Editing a nanobody against S23 ribosomal protein

Target, the S23 ribosomal protein from Odoribacteraceae (possibly one domain of it): MGDDVNLSGWRLWKEARHLVQEIFRYIPDVKANSVYIQMRRAALQLLCSVSESRLAASRRQAIVLLDDALQICAELRHMLRIYRCYRYIPNEVSRELDVLCQKLYPALEQEIQRLSMGFGRLYPEKPEEKGTEDSDLVKGKE

Starting nanobody, numbered sequentially along the chain: QVQLVESGGGLVQAEGSLRLSCLVSGDIFSFISMGWYRQAPGKQREFVARIILEDIIAYADSVRGRFTISKDNSKKTLYLQMGSLQPEDTAVYYCRLLRGGNYWGQGTQVTVSS

Folding the sequences together gives this model.
């Protein structure tokens, strides 16, 4: 129930997981082709970075993790182009997977932008070692 | 068509300094992040430093405090100021630009002699 307040980040994770599931469905583990191994590994790393960003200790750390995911998403699109060029998968499979990447990429950018604009009260502001009052801490506004 | 050209590498003695530059050419106006990576012989390419948007900077632990990343948007140039260089910093250094896709330079060799 507490996670409902992070609905946009939750949707982002579902999109990343869906991309990984579809990559593993269409890009089989073929031992003789290191591009397949790299693509599957990259997909998992993307999902890990997105997952860790939700649990990051600071807004800055979350942005760095999402930037990692953004880089991997761009790399996956490049790998799909190569795989299509060498005819390792049908054109329509490459396009379907690329559509998922095209949806995920701007979603990652949007979350980075949201965090950078100061929606970062998700971590403690700064220590209150300097004797800040704590009675009635704040009833609201000034 | 985006091109990244690194320069400023070379041979330097331990504890020395170098400044790397990465000139971005082509019709690029905006990008999400830029960074530096390096690859030593026999090792995987590793992250060194990045700037995300305009003001979020991250460093690998191994270079924090010794290296400084910066950029000049008017010159379309990314910089890496490297100080207190050690033989372990010997590698080919690559510039990276993230804008809808990953763009990499061809690399510049940095060799730190003991």
């Amino acid at each position: 129930m507490g996670d409902d307040v992070n609905l946009s980040g939750w949707r982002l994770w579902k999109e990343a997981r869906h991309l990984v599931q579809e990559i593993f469905r269409y890009i089989p583990d073929v031992k003789a082709n290191s591009v397949y191994i790299q693509m599957r590994r990259a997909a998992l790393q993307l999902l890990c970075s997105v997952s860790e960003s939700r649990l990051a200790a600071s807004r800055r750390q979350a942005i760095v993790l999402l930037d990692d995911a953004l880089q991997i998403c761009a790399e996956l699109r490049h790998m799909l182009r190569i795989y299509r060029c060498y005819r390792y998968i049908p054109n329509e499979v490459s396009r379907e997977l690329d559509v998922l990447c095209q949806k995920l990429y701007p979603a990652l950018e949007q979350e980075i932008q949201r965090l950078s604009m100061g929606f970062g009260r998700l971590y403690p502001e700064k220590p209150e070692e300097k004797g800040t009052e704590d009675s009635d801490l704040v009833k609201g506004k000034e | 068509q985006v091109q990244l050209v690194e320069s400023g590498g070379g041979l330097v003695q331990a504890e020395g300094s170098l400044r790397l530059s990465c000139l971005v050419s082509g019709d690029i106006f905006s990008f999400i992040s830029m960074g530096w990576y390096r690859q030593a012989p026999g090792k995987q390419r590793e992250f060194v430093a990045r700037i995300i948007l305009e003001d979020i900077i991250a460093y690998a632990d191994s270079v924090r405090g010794r290296f400084t990343i910066s950029k000049d948007n008017s010159k379309k140039t990314l910089y890496l100021q490297m100080g207190s260089l050690q033989p372990e910093d010997t590698a080919v250094y690559y510039c990276r630009l993230l804008r809808g896709g990953n763009y990499w330079g061809q690399g510049t060799q940095v060799t730190v002699s003991s």

Nothing was measured in a laboratory: every structure and every effect described here is a computed prediction.

Trial 1. Two CDR2 edits were made together, arginine 50 to leucine and isoleucine 52 to leucine. Arg50 had formed salt bridges with the target's Asp67 and Asp68, while Ile52 had rested against its Ile63, Val64 and Asp67. Binding was evaluated for the pair, which hurt it badly in the prediction. The variant had no reliable placement on the target. Leucine cannot balance two acidic side chains, so the lost charge was a plausible cause, but the trial could not separate the edits.

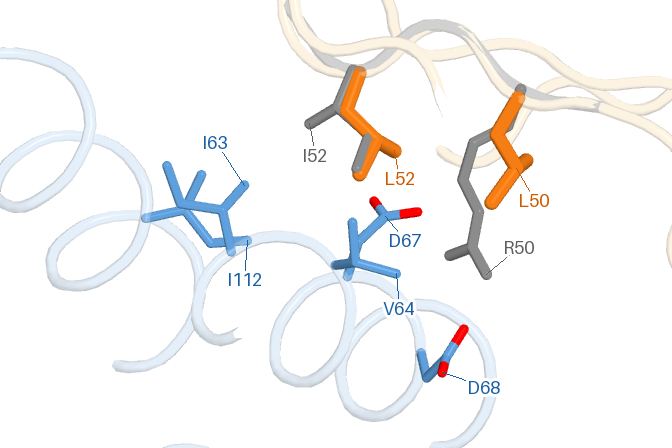
Arginine 50 to leucine and isoleucine 52 to leucine, overlaid on the parent's pose near target Ile63, Val64, Asp67 and Asp68, with old side chains gray, new ones orange and target residues blue. Here and below, any dashes link polar atoms that lie close in one sampled model; the text counts only contacts that most of the models share.

Trial 2. The edit was serine 33 to asparagine, in CDR1, where the serine had made a hydrogen bond to the target's Asp67. It was expected to weaken binding greatly, and no trustworthy complex emerged. Asparagine can also donate hydrogen bonds, but its amide is bulkier and reaches farther than a hydroxyl, so it may not have fitted the space beside Asp67.

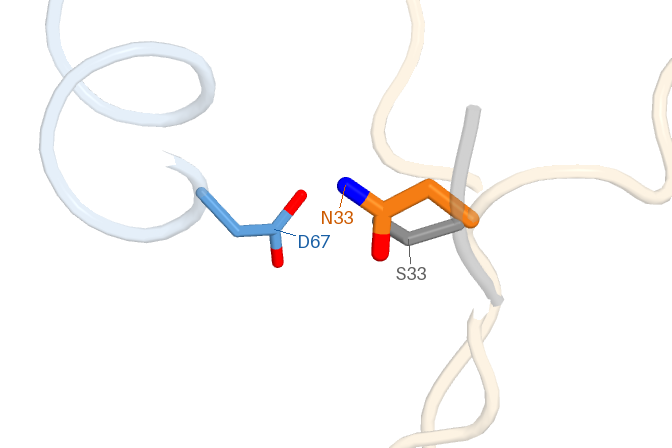
Serine 33 to asparagine, overlaid on the parent's pose beside target Asp67.

Trial 3. This trial combined isoleucine 32 to tyrosine in CDR1 with leucine 98 to phenylalanine in CDR3. Both old residues had touched the target's Leu70, and Leu98 had also touched its Gln71. With these edits introduced, what we saw was far looser predicted binding. The model could not place the variant with confidence. Two rigid rings may have crowded a surface that suited smaller aliphatic side chains, though either edit alone could have been responsible.

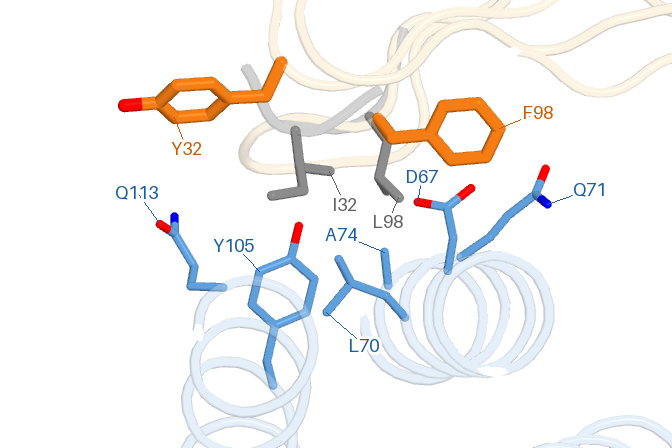
Isoleucine 32 to tyrosine and leucine 98 to phenylalanine, overlaid on the parent's pose near target Leu70, Gln71, Tyr105 and Gln113.

Trial 4. Next came leucine 98 to tyrosine on its own, replacing the CDR3 side chain that lay against the target's Leu70 and Gln71. This binder was predicted to hold the target much more loosely, and its position was uncertain. Both variants with a ring at position 98 had now fared poorly, which suggested that the site lacked room for one.

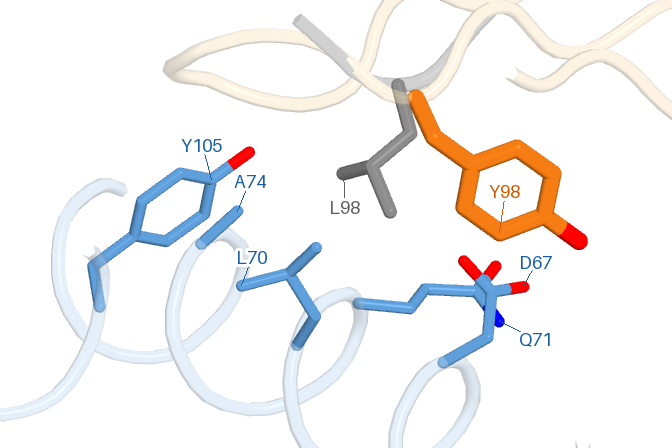
Leucine 98 to tyrosine, overlaid on the parent's pose near target Leu70, Gln71, Ala74 and Tyr105.

Trial 5. The edit was isoleucine 52 to methionine, at the CDR2 residue nestled against the target's Ile63, Val64 and Asp67. The computed outcome was a large loss of binding, with no dependable pose. Methionine is also hydrophobic, but it is longer, unbranched and more flexible. The site probably depended on isoleucine's compact shape as well as its nonpolar character.

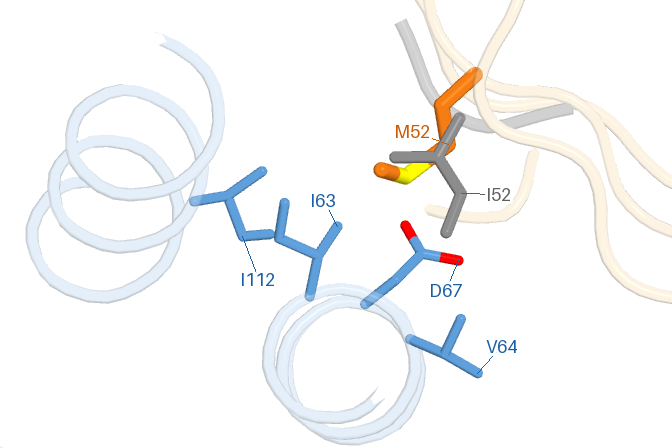
Isoleucine 52 to methionine, overlaid on the parent's pose near target Ile63, Val64, Asp67 and Ile112.

Trial 6. In CDR1 the edit was phenylalanine 29 to serine, at a residue with no consistent contact with the target. On evaluation, it helped predicted binding, and the variant became the parent sequence. Ser29 made no lasting contact either, but the nanobody shifted on the target. Removing the ring may have let the loop settle differently, although the contacts did not explain the gain.

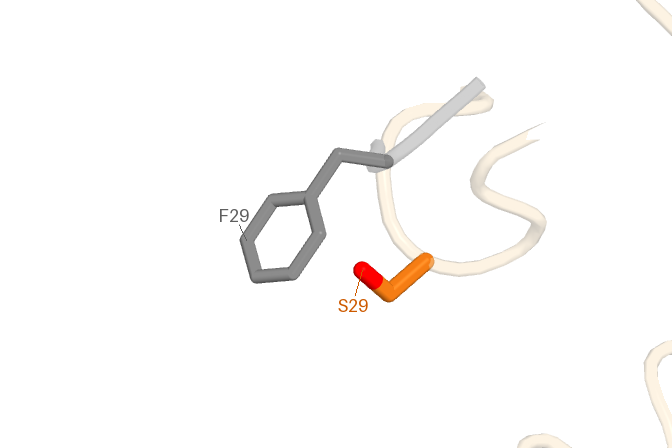
Phenylalanine 29 to serine, with the old binder overlaid on the new pose and no target residue close enough to draw.

Trial 7. The edit arginine 50 to glycine removed the CDR2 side chain that paired with the target's Asp67 and Asp68. It was expected to weaken binding severely, and no credible pose was found. Glycine offers neither charge nor reach, so the two aspartates were probably left without their partner. Unlike trial 1, this showed that an edit at position 50 alone could undo the predicted complex.

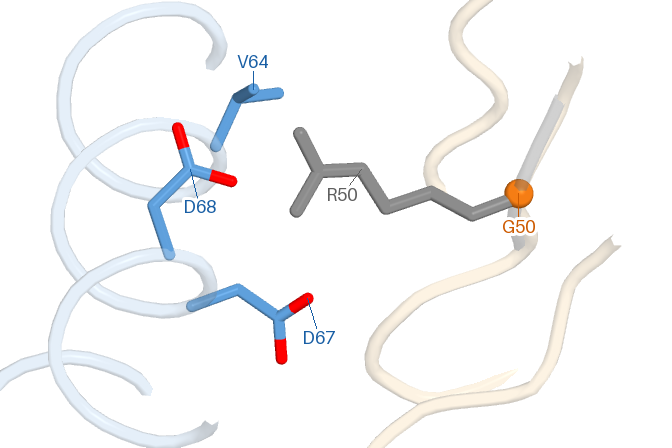
Arginine 50 to glycine, overlaid on the parent's pose near target Val64, Asp67 and Asp68.

Trial 8. This trial paired isoleucine 52 to proline in CDR2 with glycine 101 to leucine in CDR3. Ile52 had sat against the target's Ile63, Val64 and Asp67, whereas Gly101 had only grazed its Ala74 and Tyr105. Once both were introduced, we saw much looser modelled binding and no clear placement. Proline restricts the backbone and removes an amide hydrogen, while leucine adds bulk where glycine allowed a tight turn. Either could have distorted its loop.

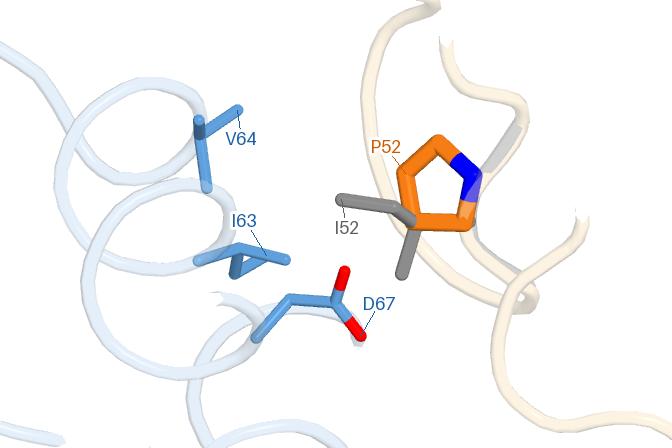
Isoleucine 52 to proline, overlaid on the parent's pose near target Ile63, Val64 and Asp67.

Trial 9. The edit serine 33 to asparagine returned, now in the parent sequence carrying Ser29. Ser33 had still been hydrogen bonded to the target's Asp67. The variant was predicted to bind far more loosely, again without a reliable pose. The same result in two backgrounds supported the idea that this spot needed a very small polar side chain.

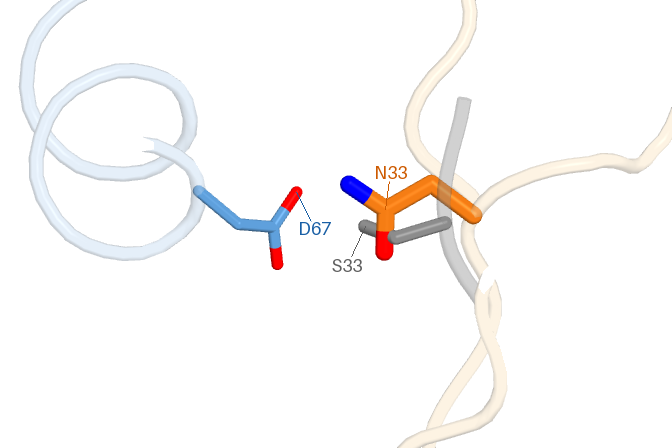
Serine 33 to asparagine in the Ser29 background, overlaid on the parent's pose beside target Asp67.

Trial 10. The edit was alanine 58 to aspartate, in CDR2, where the alanine had touched the target's Val64. The outcome was a predicted gain in binding, and Asp58 joined Ser29 in the parent sequence. The aspartate kept the Val64 contact and added a salt bridge to the target's Arg60. Either the charge pairing or a fuller fit against Val64 could have helped, and this trial alone could not tell them apart.

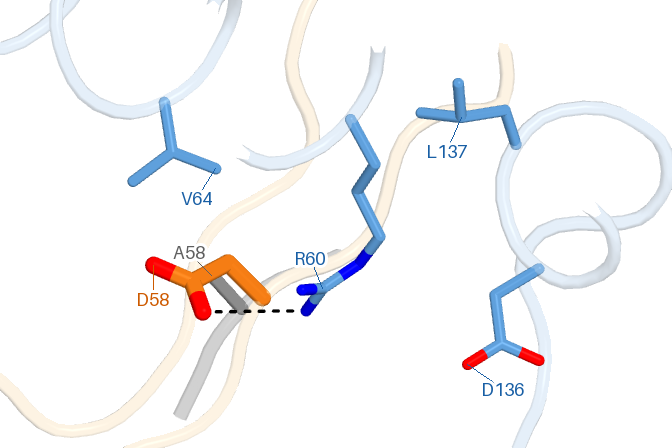
Alanine 58 to aspartate, near target Arg60, Val64, Asp136 and Leu137.

Trial 11. Next was isoleucine 57 to leucine, at a CDR2 residue whose backbone had formed a hydrogen bond with the target's Arg60. Binding was evaluated, and the edit hurt it in the model. Leu57 kept the same bond, so the contacts did not account for the decline. One possibility was that isoleucine, which branches closer to the backbone, better supported the local strand shape.

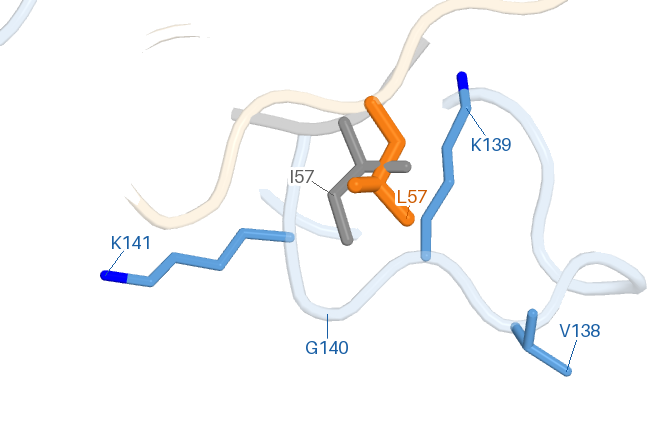
Isoleucine 57 to leucine, near target Val138, Lys139, Gly140 and Lys141.

Trial 12. The edit aspartate 58 to valine replaced the CDR2 residue that had bridged to the target's Arg60 and touched its Val64. It was expected to leave binding about as it was, and the parent sequence kept Asp58. Val58 retained the Val64 contact but lost the salt bridge, while the binder's Ile56 gained a contact with Arg60. The bridge therefore seemed dispensable. The new packing may have compensated, or the position may simply have suited something a little larger than alanine.

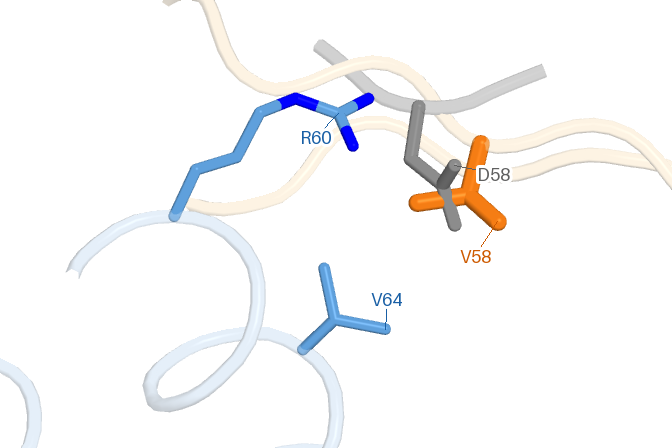
Aspartate 58 to valine, near target Arg60 and Val64.

Trial 13. The edit was arginine 50 to asparagine, again at the CDR2 partner of the target's Asp67 and Asp68. With it in place, we saw far looser predicted binding, and the complex could not be modelled with confidence. Asparagine is polar but short and neutral. Together with the leucine and glycine variants, it suggested that the acidic pair needed a positive charge on a long side chain.

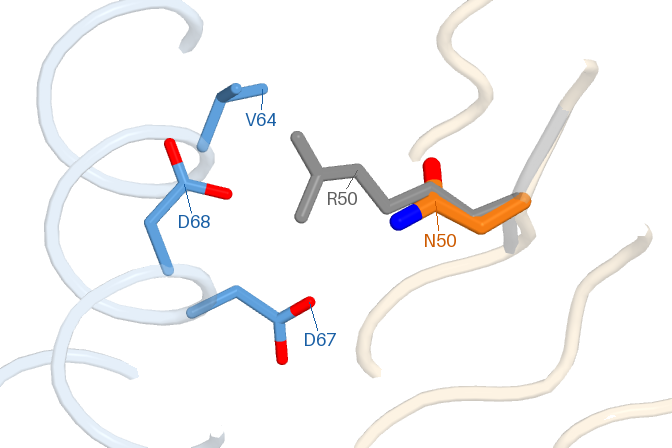
Arginine 50 to asparagine, overlaid on the parent's pose near target Val64, Asp67 and Asp68.

Trial 14. In CDR2 the edit was isoleucine 56 to methionine, at a residue that had leaned on the target's Ile63. This binder was predicted to grip the target much more loosely. Met56 still touched Ile63 and also reached the target's Arg60, so lost contacts could not explain the drop. As at position 52, a flexible chain may have been a poor substitute for a compact, branched one.

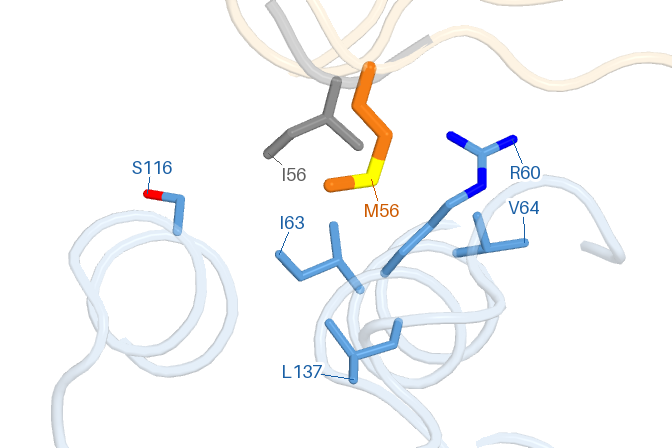
Isoleucine 56 to methionine, near target Arg60, Ile63, Val64, Ser116 and Leu137.

Trial 15. The edit was asparagine 102 to lysine, in CDR3, where the asparagine had made a hydrogen bond to the backbone of the target's Gln71. The computed outcome was a heavy loss of binding, and the variant's placement was unreliable. A backbone partner has little freedom to move, so a short amide probably met it in a way that the long, charged lysine could not.

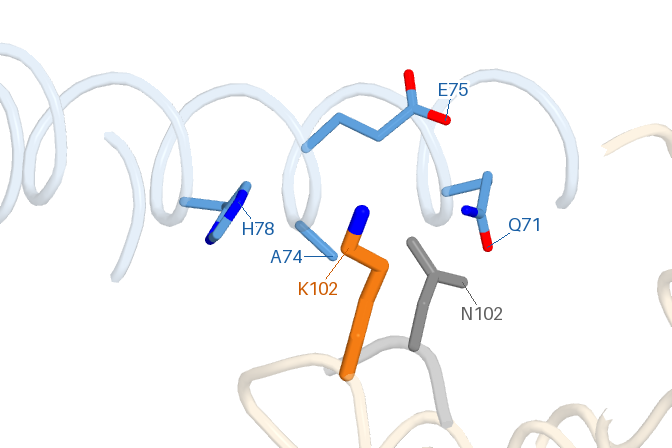
Asparagine 102 to lysine, near target Gln71, Ala74, Glu75 and His78.

Trial 16. Two CDR2 edits were combined, arginine 50 to lysine and leucine 53 to valine. Arg50 had paired with the target's Asp67 and Asp68, and Leu53 had packed against its Ile112. Evaluated together, they helped predicted binding, and both entered the parent sequence. Lys50 preserved both salt bridges, consistent with a need for positive charge there. The smaller Val53 only brushed the target's Ile112, Gln113 and Ser116. A slimmer side chain at either position may have eased the fit, but neither edit could be credited alone.

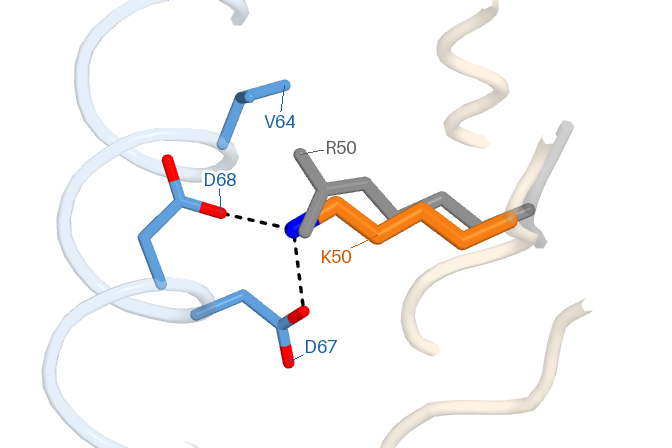
Arginine 50 to lysine, near target Val64, Asp67 and Asp68.

Trial 17. The edit was asparagine 102 to tyrosine, replacing the CDR3 residue bonded to the backbone of the target's Gln71. It was expected to weaken binding, and the parent sequence kept Asn102. Tyr102 gave up that bond and lay against the target's Ala74, Glu75 and His78. Elsewhere, the binder's Arg96 gained a hydrogen bond to Gln71, and its Ile32 lost contact with the target's Glu109. The new contacts apparently did not repay those losses, and, as with lysine, the short amide seemed the better match.

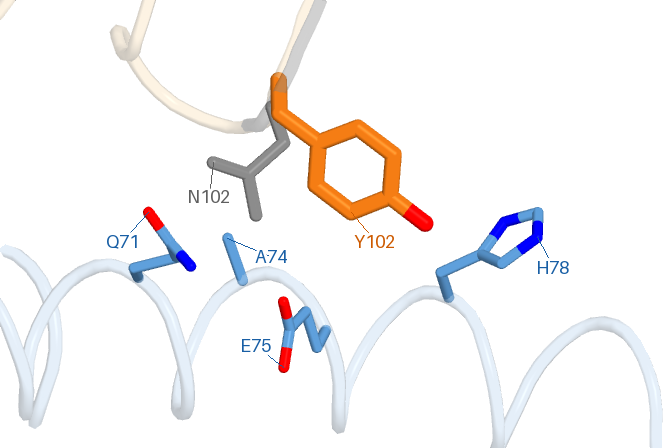
Asparagine 102 to tyrosine, near target Gln71, Ala74, Glu75 and His78.

The best design overall came from trial 16 and carried four edits: phenylalanine 29 to serine, arginine 50 to lysine, leucine 53 to valine and alanine 58 to aspartate. It was predicted to bind far better than the starting nanobody, and its interface was modelled with confidence.

Final sequence: QVQLVESGGGLVQAEGSLRLSCLVSGDISSFISMGWYRQAPGKQREFVAKIIVEDIIDYADSVRGRFTISKDNSKKTLYLQMGSLQPEDTAVYYCRLLRGGNYWGQGTQVTVSS

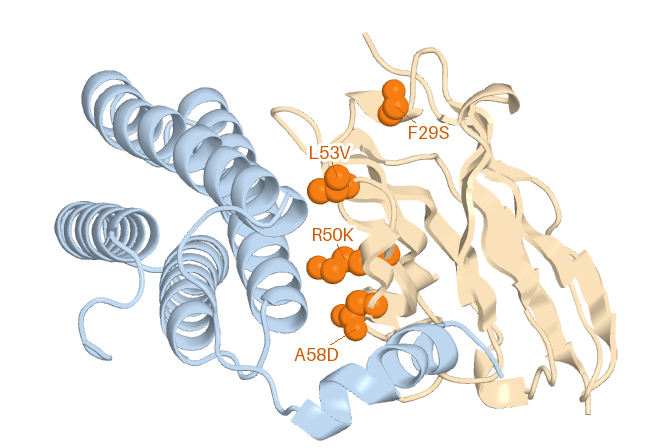
The whole final complex, with the target pale blue, the binder pale orange and the side chains that differ from the start as orange spheres.

The predictions favored a binder that met the target's helical surface with closely matched charges and shapes. The target's Asp67 and Asp68 called for a long, positive side chain at binder position 50, either lysine or arginine, and Asp67 also suited the small hydroxyl of Ser33. The target's Ile63 and Val64 favored compact, branched residues, with the binder's Ile52 covering both and Ile56 touching Ile63. Position 58 accepted aspartate or valine against Val64, and its salt bridge was absent from the final model. The binder's Ile32 and Leu98 supplied aliphatic packing around the target's Leu70, with Ile32 also reaching Glu109, Ile112 and Gln113.

Hydrogen bonds completed the interface. The binder's Asn102 bonded to the backbone of the target's Gln71, and the framework residue Tyr37, never edited, also bonded to Gln71. The backbones of the binder's Ile57 and Gly100 engaged the target's Arg60 and Tyr105, respectively.

The predictions disfavored a neutral residue at binder position 50, asparagine at 33, methionine at 52 or 56, leucine at 57, tyrosine at 98, and lysine or tyrosine at 102. They favored keeping the central contacts and making modest edits around them, since touching more of the target did not by itself improve predicted binding.